Mutating a minibinder against Vibrio VspR

VspR is a transcriptional regulator from Vibrio. The site considered here combines helical, strand and loop segments, and it offers a binder aromatic and aliphatic side chains, charged groups and exposed backbone.

Target sequence, possibly one domain of the protein: MKSHKKINYLMYKLLIQENRDGFEVLEARDVLMDAFAVSTDANEARKQIYRQLRFFERKGWLKTNGNGRSKKYFQTSKFKEMSVTPRLKAPLLYLDNAPTIENNYCTLETELKQNQKELEILIAEESEYLTLQSRFPELKIRLSVLVQGSKKRHVSLLGRINALKGVLESISKGSYGKSLS

Starting minibinder, 65 residues: SSPEFRRLMRLGERVSGGGPIEEAIREAEEANRRVEREPVTEPDFLAFMEAIETLNKLIRRRMAQ

This is the structural model for those sequences.
């Protein structure tokens, strides 16, 4: 009697629907990115796919030949004898960004994430200055100068974040043509 | 429907010149409605993923041209 397994949809697409056998990680990434709008970060897509391929290898569902980037993955007889269905959970990769269109905008999303990280760091920095003011009242004036400097960076950063969010929101509405009411 | 799905639909509408992309949008919307019902069935899920793939490939082809 065949074993029955529910597997990750991207692996189902690659191994069952596309019937890939004897492939490298980058080939698998390209097949899946061509089929779906995946993350704008092709390197993250490769890492996600590689983790799945390693998991399948450890299960005995795939076997490998070669090393490094030349390593190829092959379906085993154990896997081919399995009754396999996909988990009914849509992968996040297909909806993140359409690669053709979002290539022009991937820089904007990267900049937004970077500025948001900088904002988190800045907020923590401001919080620490206030803590130090409480612990060392004699440094209040010195720390006030530092707080004021961070407040100026805070305003600049929020301005950039809001601008990037506005542009990206406009894109997600699917309208570049002005129909201002 | 998910924010990501709506984003893909808006993208398709923006680049649509009618015909195949507009039809693919309609099919993806119908397939999305079916998978929003619980419990999600395998046929409805696979139809949804196929509709998304079709729309994505048409959008990519349109933008490449």
């Amino acid at each position: 009697m065949k074993s029955h397994k529910k597997i990750n949809y991207l692996m189902y697409k690659l191994l069952i629907q596309e019937n890939r056998d004897g492939f490298e990680v980058l080939e698998a990434r390209d097949v899946l990115m061509d089929a779906f709008a995946v993350s704008t970060d092709a390197n993250e897509a490769r890492k996600q796919i590689y983790r799945q391929l390693r998991f399948f290898e450890r299960k005995g569902w795939l076997k490998t030949n070669g090393n490094g980037r030349s390593k190829k993955y092959f379906q085993t007889s154990k896997f081919k004898e399995m009754s396999v269905t996909p988990r009914l959970k849509a992968p996040l990769l297909y909806l993140d960004n359409a690669p053709t269109i979002e290539n022009n905008y991937c820089t904007l999303e990267t900049e937004l994430k970077q500025n948001q990280k900088e904002l988190e760091i800045l907020i923590a920095e401001e919080s620490e200055y206030l803590t130090l003011q409480s612990r060392f009242p004699e440094l209040k004036i010195r720390l006030s100068v530092l707080v004021q400097g961070s407040k100026k960076r805070h305003v600049s950063l929020l301005g950039r974040i809001n601008a990037l969010k506005g542009v990206l929101e406009s894109i997600s509405k699917g309208s570049y043509g002005k129909s201002l009411s | 429907s998910s924010p990501e799905f709506r984003r893909l639909m808006r993208l398709g509408e923006r680049v649509s010149g009618g015909g195949p992309i507009e039809e693919a949008i309609r099919e993806a919307e119908e397939a999305n409605r079916r998978v929003e019902r619980e419990p999600v069935t395998e046929p409805d899920f696979l139809a949804f993923m196929e509709a998304i793939e079709t729309l994505n490939k048409l959008i990519r082809r349109r933008m490449a041209q």

All structures and binding effects were computed, not measured. Each mutant was built on the template, meaning the best design up to that point, and was compared with it. Mutations always refer to the binder, and VspR residues are marked as the target's.

1. The first mutant was M49L/E53A, both in helix 3. M49 had packed against target Y9, F36, A90 and P91, while E53 had formed a salt bridge with target K13 and rested on A35 and F36, near the like-charged E18. Binding-wise, the variant was predicted to be severely impaired. It could not be placed on the target with confidence. Losing a salt bridge while reshaping a central hydrophobic residue may have been too much, though the two effects could not be separated.

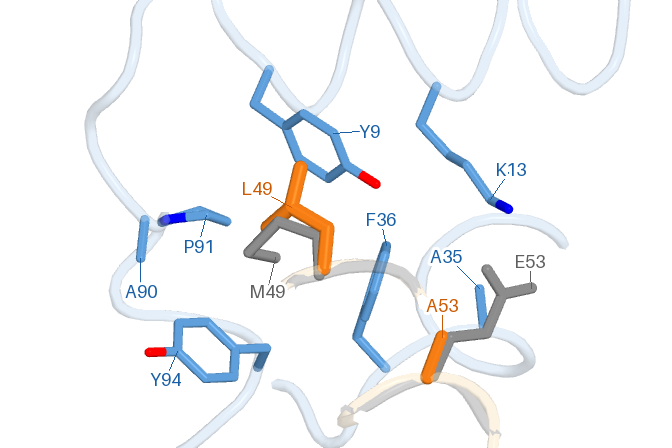
M49L/E53A on the template's pose near target Y9, K13, F36 and P91, with old side chains in gray, new ones in orange and target residues in blue. Dashes in these pictures mark polar contacts in a single prediction; the text goes by what most predictions agree on, which may be fewer bonds.

2. V40N/E53N changed a loop valine that lay against target L88, along with the glutamate paired with target K13. This variant probably bound far less strongly, and no reliable pose emerged. Asparagine is a polar partner for a leucine, and at position 53 it is shorter than glutamate and uncharged, so either mutation could have contributed.

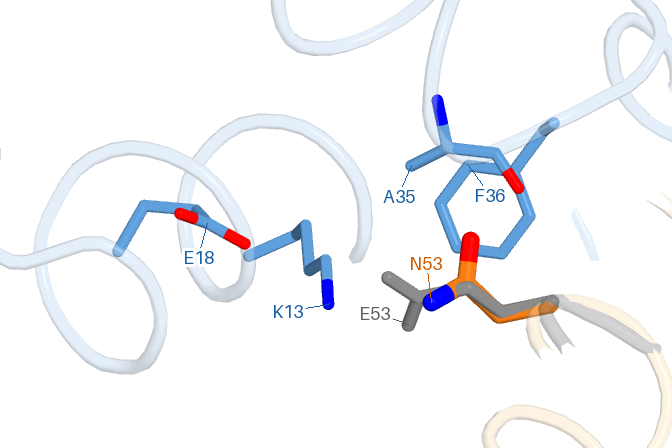
E53N overlaid on the template's pose, with target K13, E18, A35 and F36.

3. R14W/R60I replaced two arginines. R14, in helix 1, had only grazed target I101 and Y105, whereas R60, in helix 3, had formed a salt bridge with target D34. With these mutations, the complex was expected to form less readily. The pose shifted, W14 brushed target E109 and S172, and I60 packed on target V38. Binder L11 also reached V38, and E53 gained a hydrogen bond to target Y9, but M49 and E53 both left target F36. The new contacts apparently did not repay what was lost, including the salt bridge.

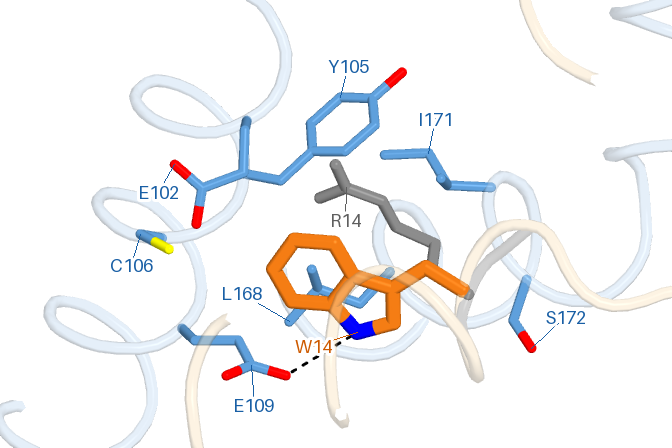
R14W, with the old binder overlaid on the new pose, near target Y105, E109 and S172.

4. I52L/N56G altered successive turns of helix 3. I52 had packed on target Y94, and N56 had touched target F36 and hydrogen-bonded to the backbone of D34 and A35. Against the target, this form performed worse than the template in the prediction, and its placement was uncertain. Glycine has no side chain to make those bonds and tends to destabilize helices, which made N56G a plausible cause, although I52L was not tested alone.

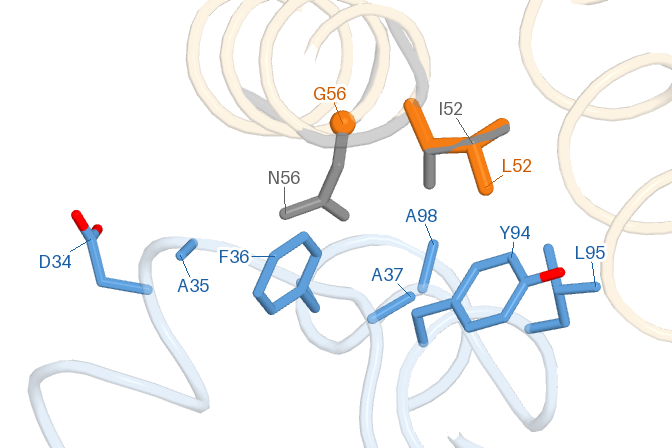
I52L/N56G overlaid on the template's pose, with target D34, A35, F36 and Y94.

5. L8A/K57R changed two residues at the edge of the interface. L8, in helix 1, had made slight contact with target L95, as had K57, in helix 3, with target D34 and A35. Modeling suggested that the binder gained affinity, and this mutant became the template. A8 had no lasting contact, but R57 packed against target D34 and formed a salt bridge with it. In the shifted pose, binder E42 reached target P86, L46 met target Y9, and E53 hydrogen-bonded to Y9 and moved away from target E18. M49 and E53 lost contact with target F36. Arginine's broad guanidinium group suits a carboxylate and may explain the gain, though L8A came with it.

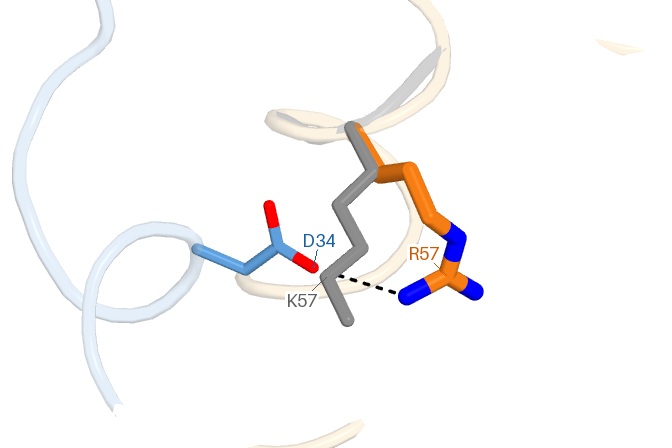
K57R beside target D34, with the old binder overlaid on the new pose.

6. In R10Q/E53A, R10 had no stable partner, whereas E53 now bridged to target K13, hydrogen-bonded to Y9 and packed on both, as well as on D34 and A35. Predicted binding was impaired. The binder adopted a different pose, in which Q10 remained free of the target and A53 touched only target D34. A methyl group can make neither of glutamate's polar interactions, which likely accounted for the decline.

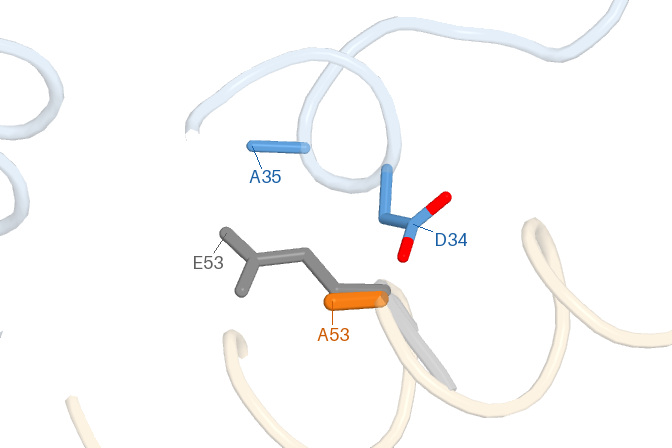
E53A near target D34 and A35, with the old binder overlaid on the new pose.

7. F45H/R60K changed two helix 3 residues. F45 had packed on target Y9, L88 and K89. R60, in this template, lay against target M33 and V38 and hydrogen-bonded to the backbone of M33, F36 and A37. The variant probably bound much less strongly, and it yielded no trustworthy pose. Histidine is smaller and more polar than phenylalanine, while lysine keeps the charge but lacks arginine's spread of hydrogen-bond donors. Either difference could have mattered.

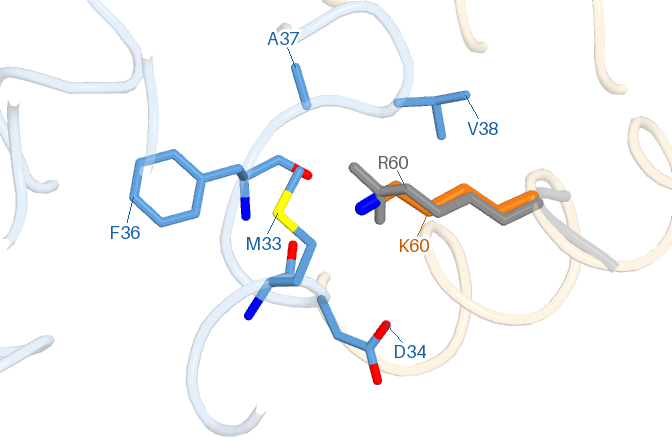
R60K overlaid on the template's pose, with target M33, F36, A37 and V38.

8. E4Q/E53W combined a helix 1 position that had no persistent contact with the glutamate that engaged target Y9 and K13. The modeled complex formed less readily. Q4 found no partner, and W53 packed on target K13, L32, D34 and A35 without the salt bridge or the hydrogen bond to Y9. As the pose shifted, binder L46 left target Y9 and N56 left target V38. Bulk seemed a poor substitute for well-placed polar interactions.

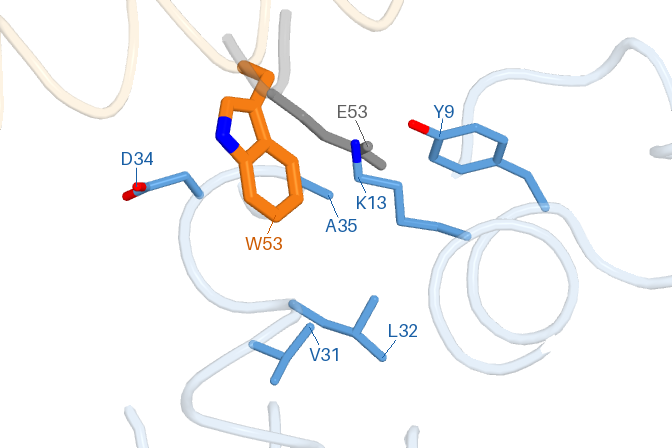
E53W among target Y9, K13, L32, D34 and A35.

9. G12A/F48Y changed a helix 1 glycine with no regular target contact and a helix 3 phenylalanine that packed on target L180. This form was predicted to perform about on a par with the template, which was kept. The pose shifted, A12 made no steady contact, and Y48 just reached target A90. The contact with L180 appeared to be dispensable.

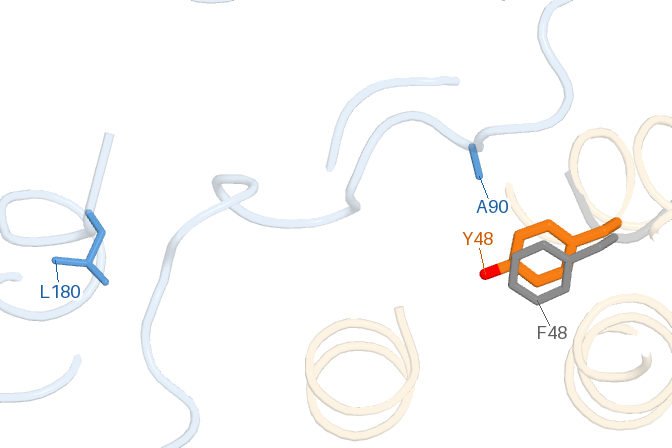
F48Y with target A90 and L180.

10. S2Q/F48L changed a loop serine that did not engage the target and the phenylalanine that rested on target L180. Modeling suggested that the binder roughly retained its affinity, and the template stayed the same. The pose shifted, and neither new side chain held a contact. Position 48 thus seemed not to require an aromatic ring.

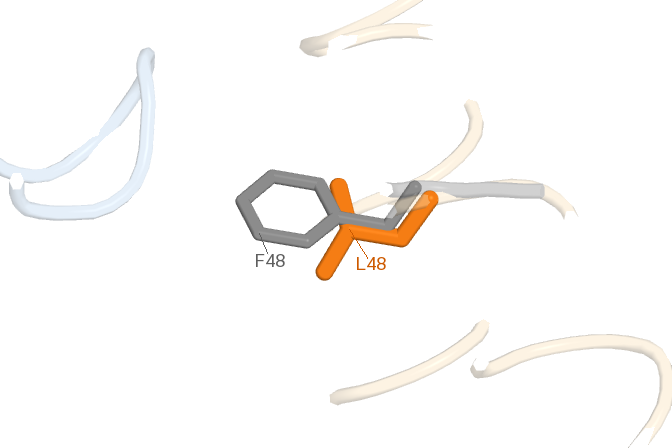
F48L, with the old binder overlaid on the new pose and no target residue close enough to be drawn.

11. E42D/M49F involved two helix 3 residues. E42 had packed on target P86 and L88, and M49 on target Y9 and P91. In the calculation, binding was badly impaired, and no dependable pose was found. Aspartate may have been too short to preserve the packing at position 42, or a rigid phenyl ring may have fitted poorly where flexible methionine had been.

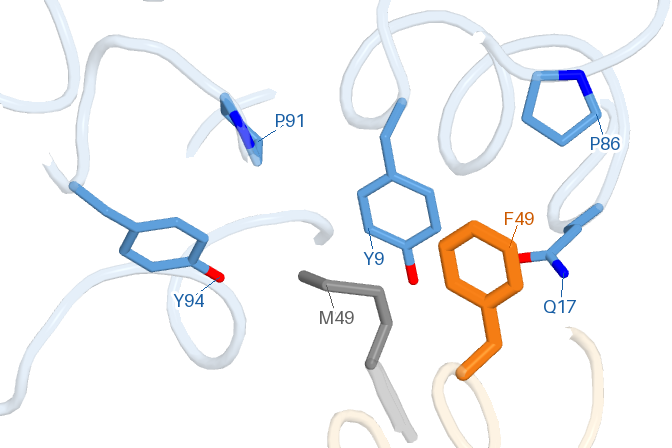
M49F overlaid on the template's pose, with target Y9, P86, P91 and Y94.

12. S2T/M49W paired the non-contacting loop serine with the methionine that lay on target Y9 and P91. This variant probably bound about as strongly as the template, and it was not carried forward. T2 made no lasting contact, while W49 packed on target Y9 and A35 in a different pose. A large ring was therefore tolerated at position 49, perhaps because the binder settled in another orientation.

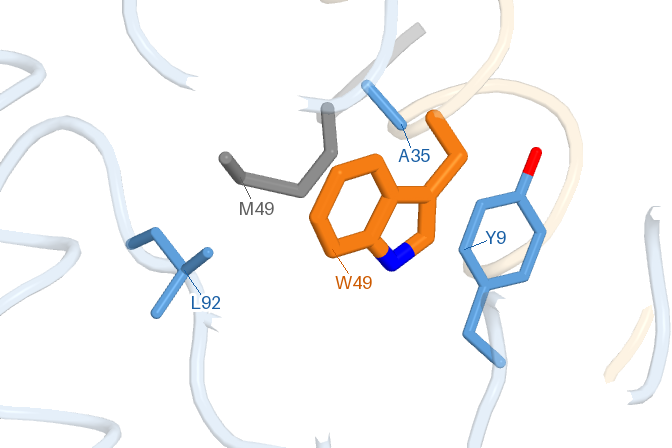
M49W near target Y9, A35 and L92, with the old binder overlaid on the new pose.

13. M49F/R60Q replaced the methionine on target Y9 and P91 and the arginine that bonded to the backbone of target M33, F36 and A37. The complex was expected to form far less readily, and its geometry could not be assigned with confidence. Glutamine is shorter than arginine and uncharged, so it may have failed to hold that backbone. Both M49F mutants fared very poorly, but each also altered another interface residue, and the result with tryptophan argued against size alone as the cause.

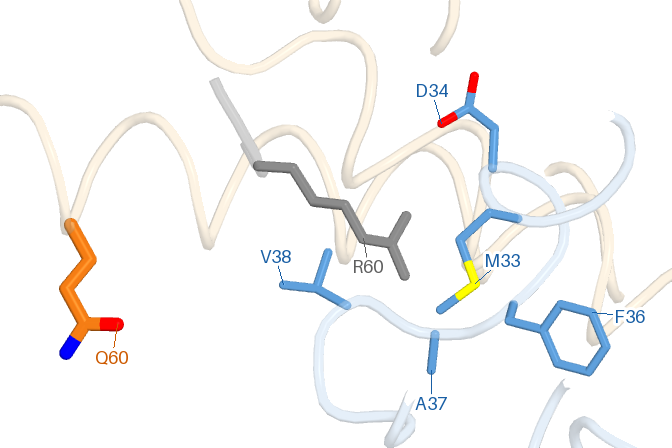
R60Q overlaid on the template's pose, with target M33, F36, A37 and V38.

14. R7M/E53W changed a helix 1 arginine that had no steady contact in this template, together with the glutamate bonded to target Y9 and K13. The computed performance was far worse than the template's. M7 packed on target L180, and W53 again lay on target K13, L32, D34 and A35. In the shifted pose, binder E50 took over the salt bridge with K13, while L46 lost target Y9. That replacement bridge was evidently not enough. The contacts did not explain why the drop exceeded that of E4Q/E53W.

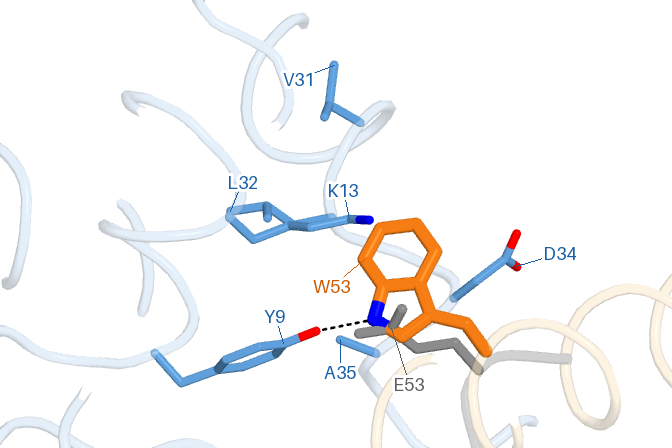
E53W with target Y9, K13, V31, L32, D34 and A35.

15. E42A/E53K replaced two glutamates, one packed on target P86 and L88 and the other paired with target K13 and Y9. Modeling suggested that the binder lost a great deal of affinity, and no convincing pose remained. Lysine at position 53 would face the like charge of target K13, and alanine at position 42 would offer less packing surface. Both may have contributed.

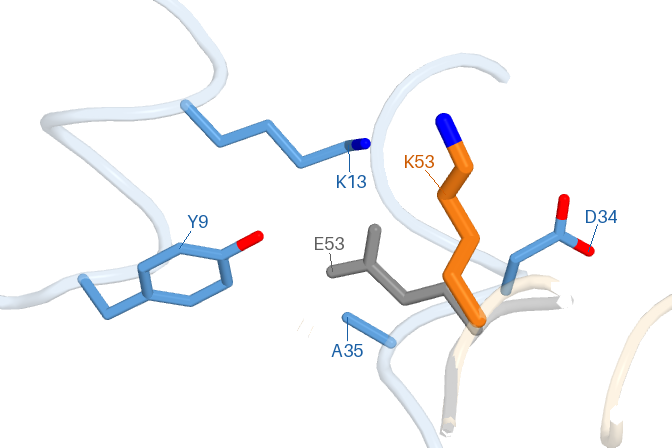
E53K overlaid on the template's pose, with target Y9, K13, D34 and A35.

16. A8L/F48Y restored the original leucine in place of an alanine with no stable contact, and changed the phenylalanine that touched target L180. Predicted binding was improved, and this mutant became the template. The pose shifted, but L8 had no steady partner and Y48 only skimmed target A90, so these contacts did not explain the gain. F48Y had made little difference alongside G12A, which hinted that L8 helped, possibly by supporting the binder's own fold.

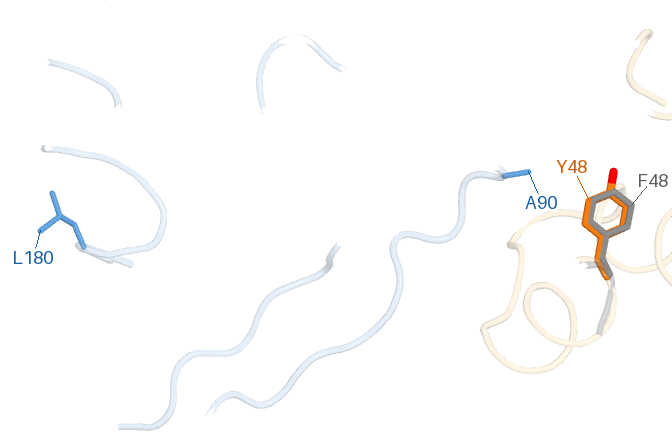
F48Y shown against target A90 and L180.

This last mutant was the best design overall and was predicted to bind far better than the starting minibinder, with a confidently modeled interface. Because position 8 had returned to leucine, it differed from the start only by F48Y/K57R.

Final sequence: SSPEFRRLMRLGERVSGGGPIEEAIREAEEANRRVEREPVTEPDFLAYMEAIETLNRLIRRRMAQ

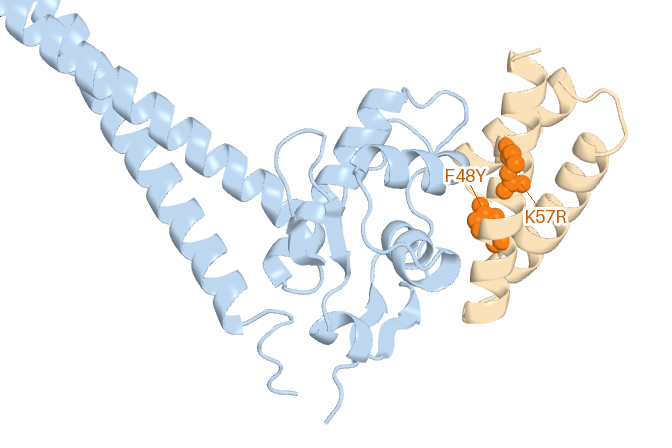
The whole final complex, with the target in pale blue, the binder in pale orange and the side chains that differ from the start as orange spheres.

The predictions favored a binder that presents helix 3 to VspR, with a hydrophobic patch followed by a polar one. In the hydrophobic patch, F45, L46 and M49 gathered around target Y9, with F45 also covering target L88, K89 and A90, and M49 reaching A90 and P91. V40 and E42 added packing on target L88. Phenylalanine at 45 and methionine at 49 were the best-supported choices, although tryptophan at 49 was tolerated in another pose.

In the polar patch, the models favored glutamate at 53 for target K13 and Y9, and arginine at 57 for target D34. They also favored asparagine at 56 and arginine at 60 to donate hydrogen bonds to the target backbone between M33 and A37. Binder L11 and I59 packed on the adjoining target V38. Positions 2 and 48 were more permissive, and leucine at 8 with tyrosine at 48 was the best pairing tried.

The predictions argued most consistently against replacing E53, since every mutant with alanine, asparagine, tryptophan or lysine there fell behind its template. They also disfavored mutants that replaced R60, shortened E42, or carried asparagine at 40, histidine at 45, leucine or phenylalanine at 49, or glycine at 56. Because all mutations came in pairs, the warnings based on a single mutant are the least certain.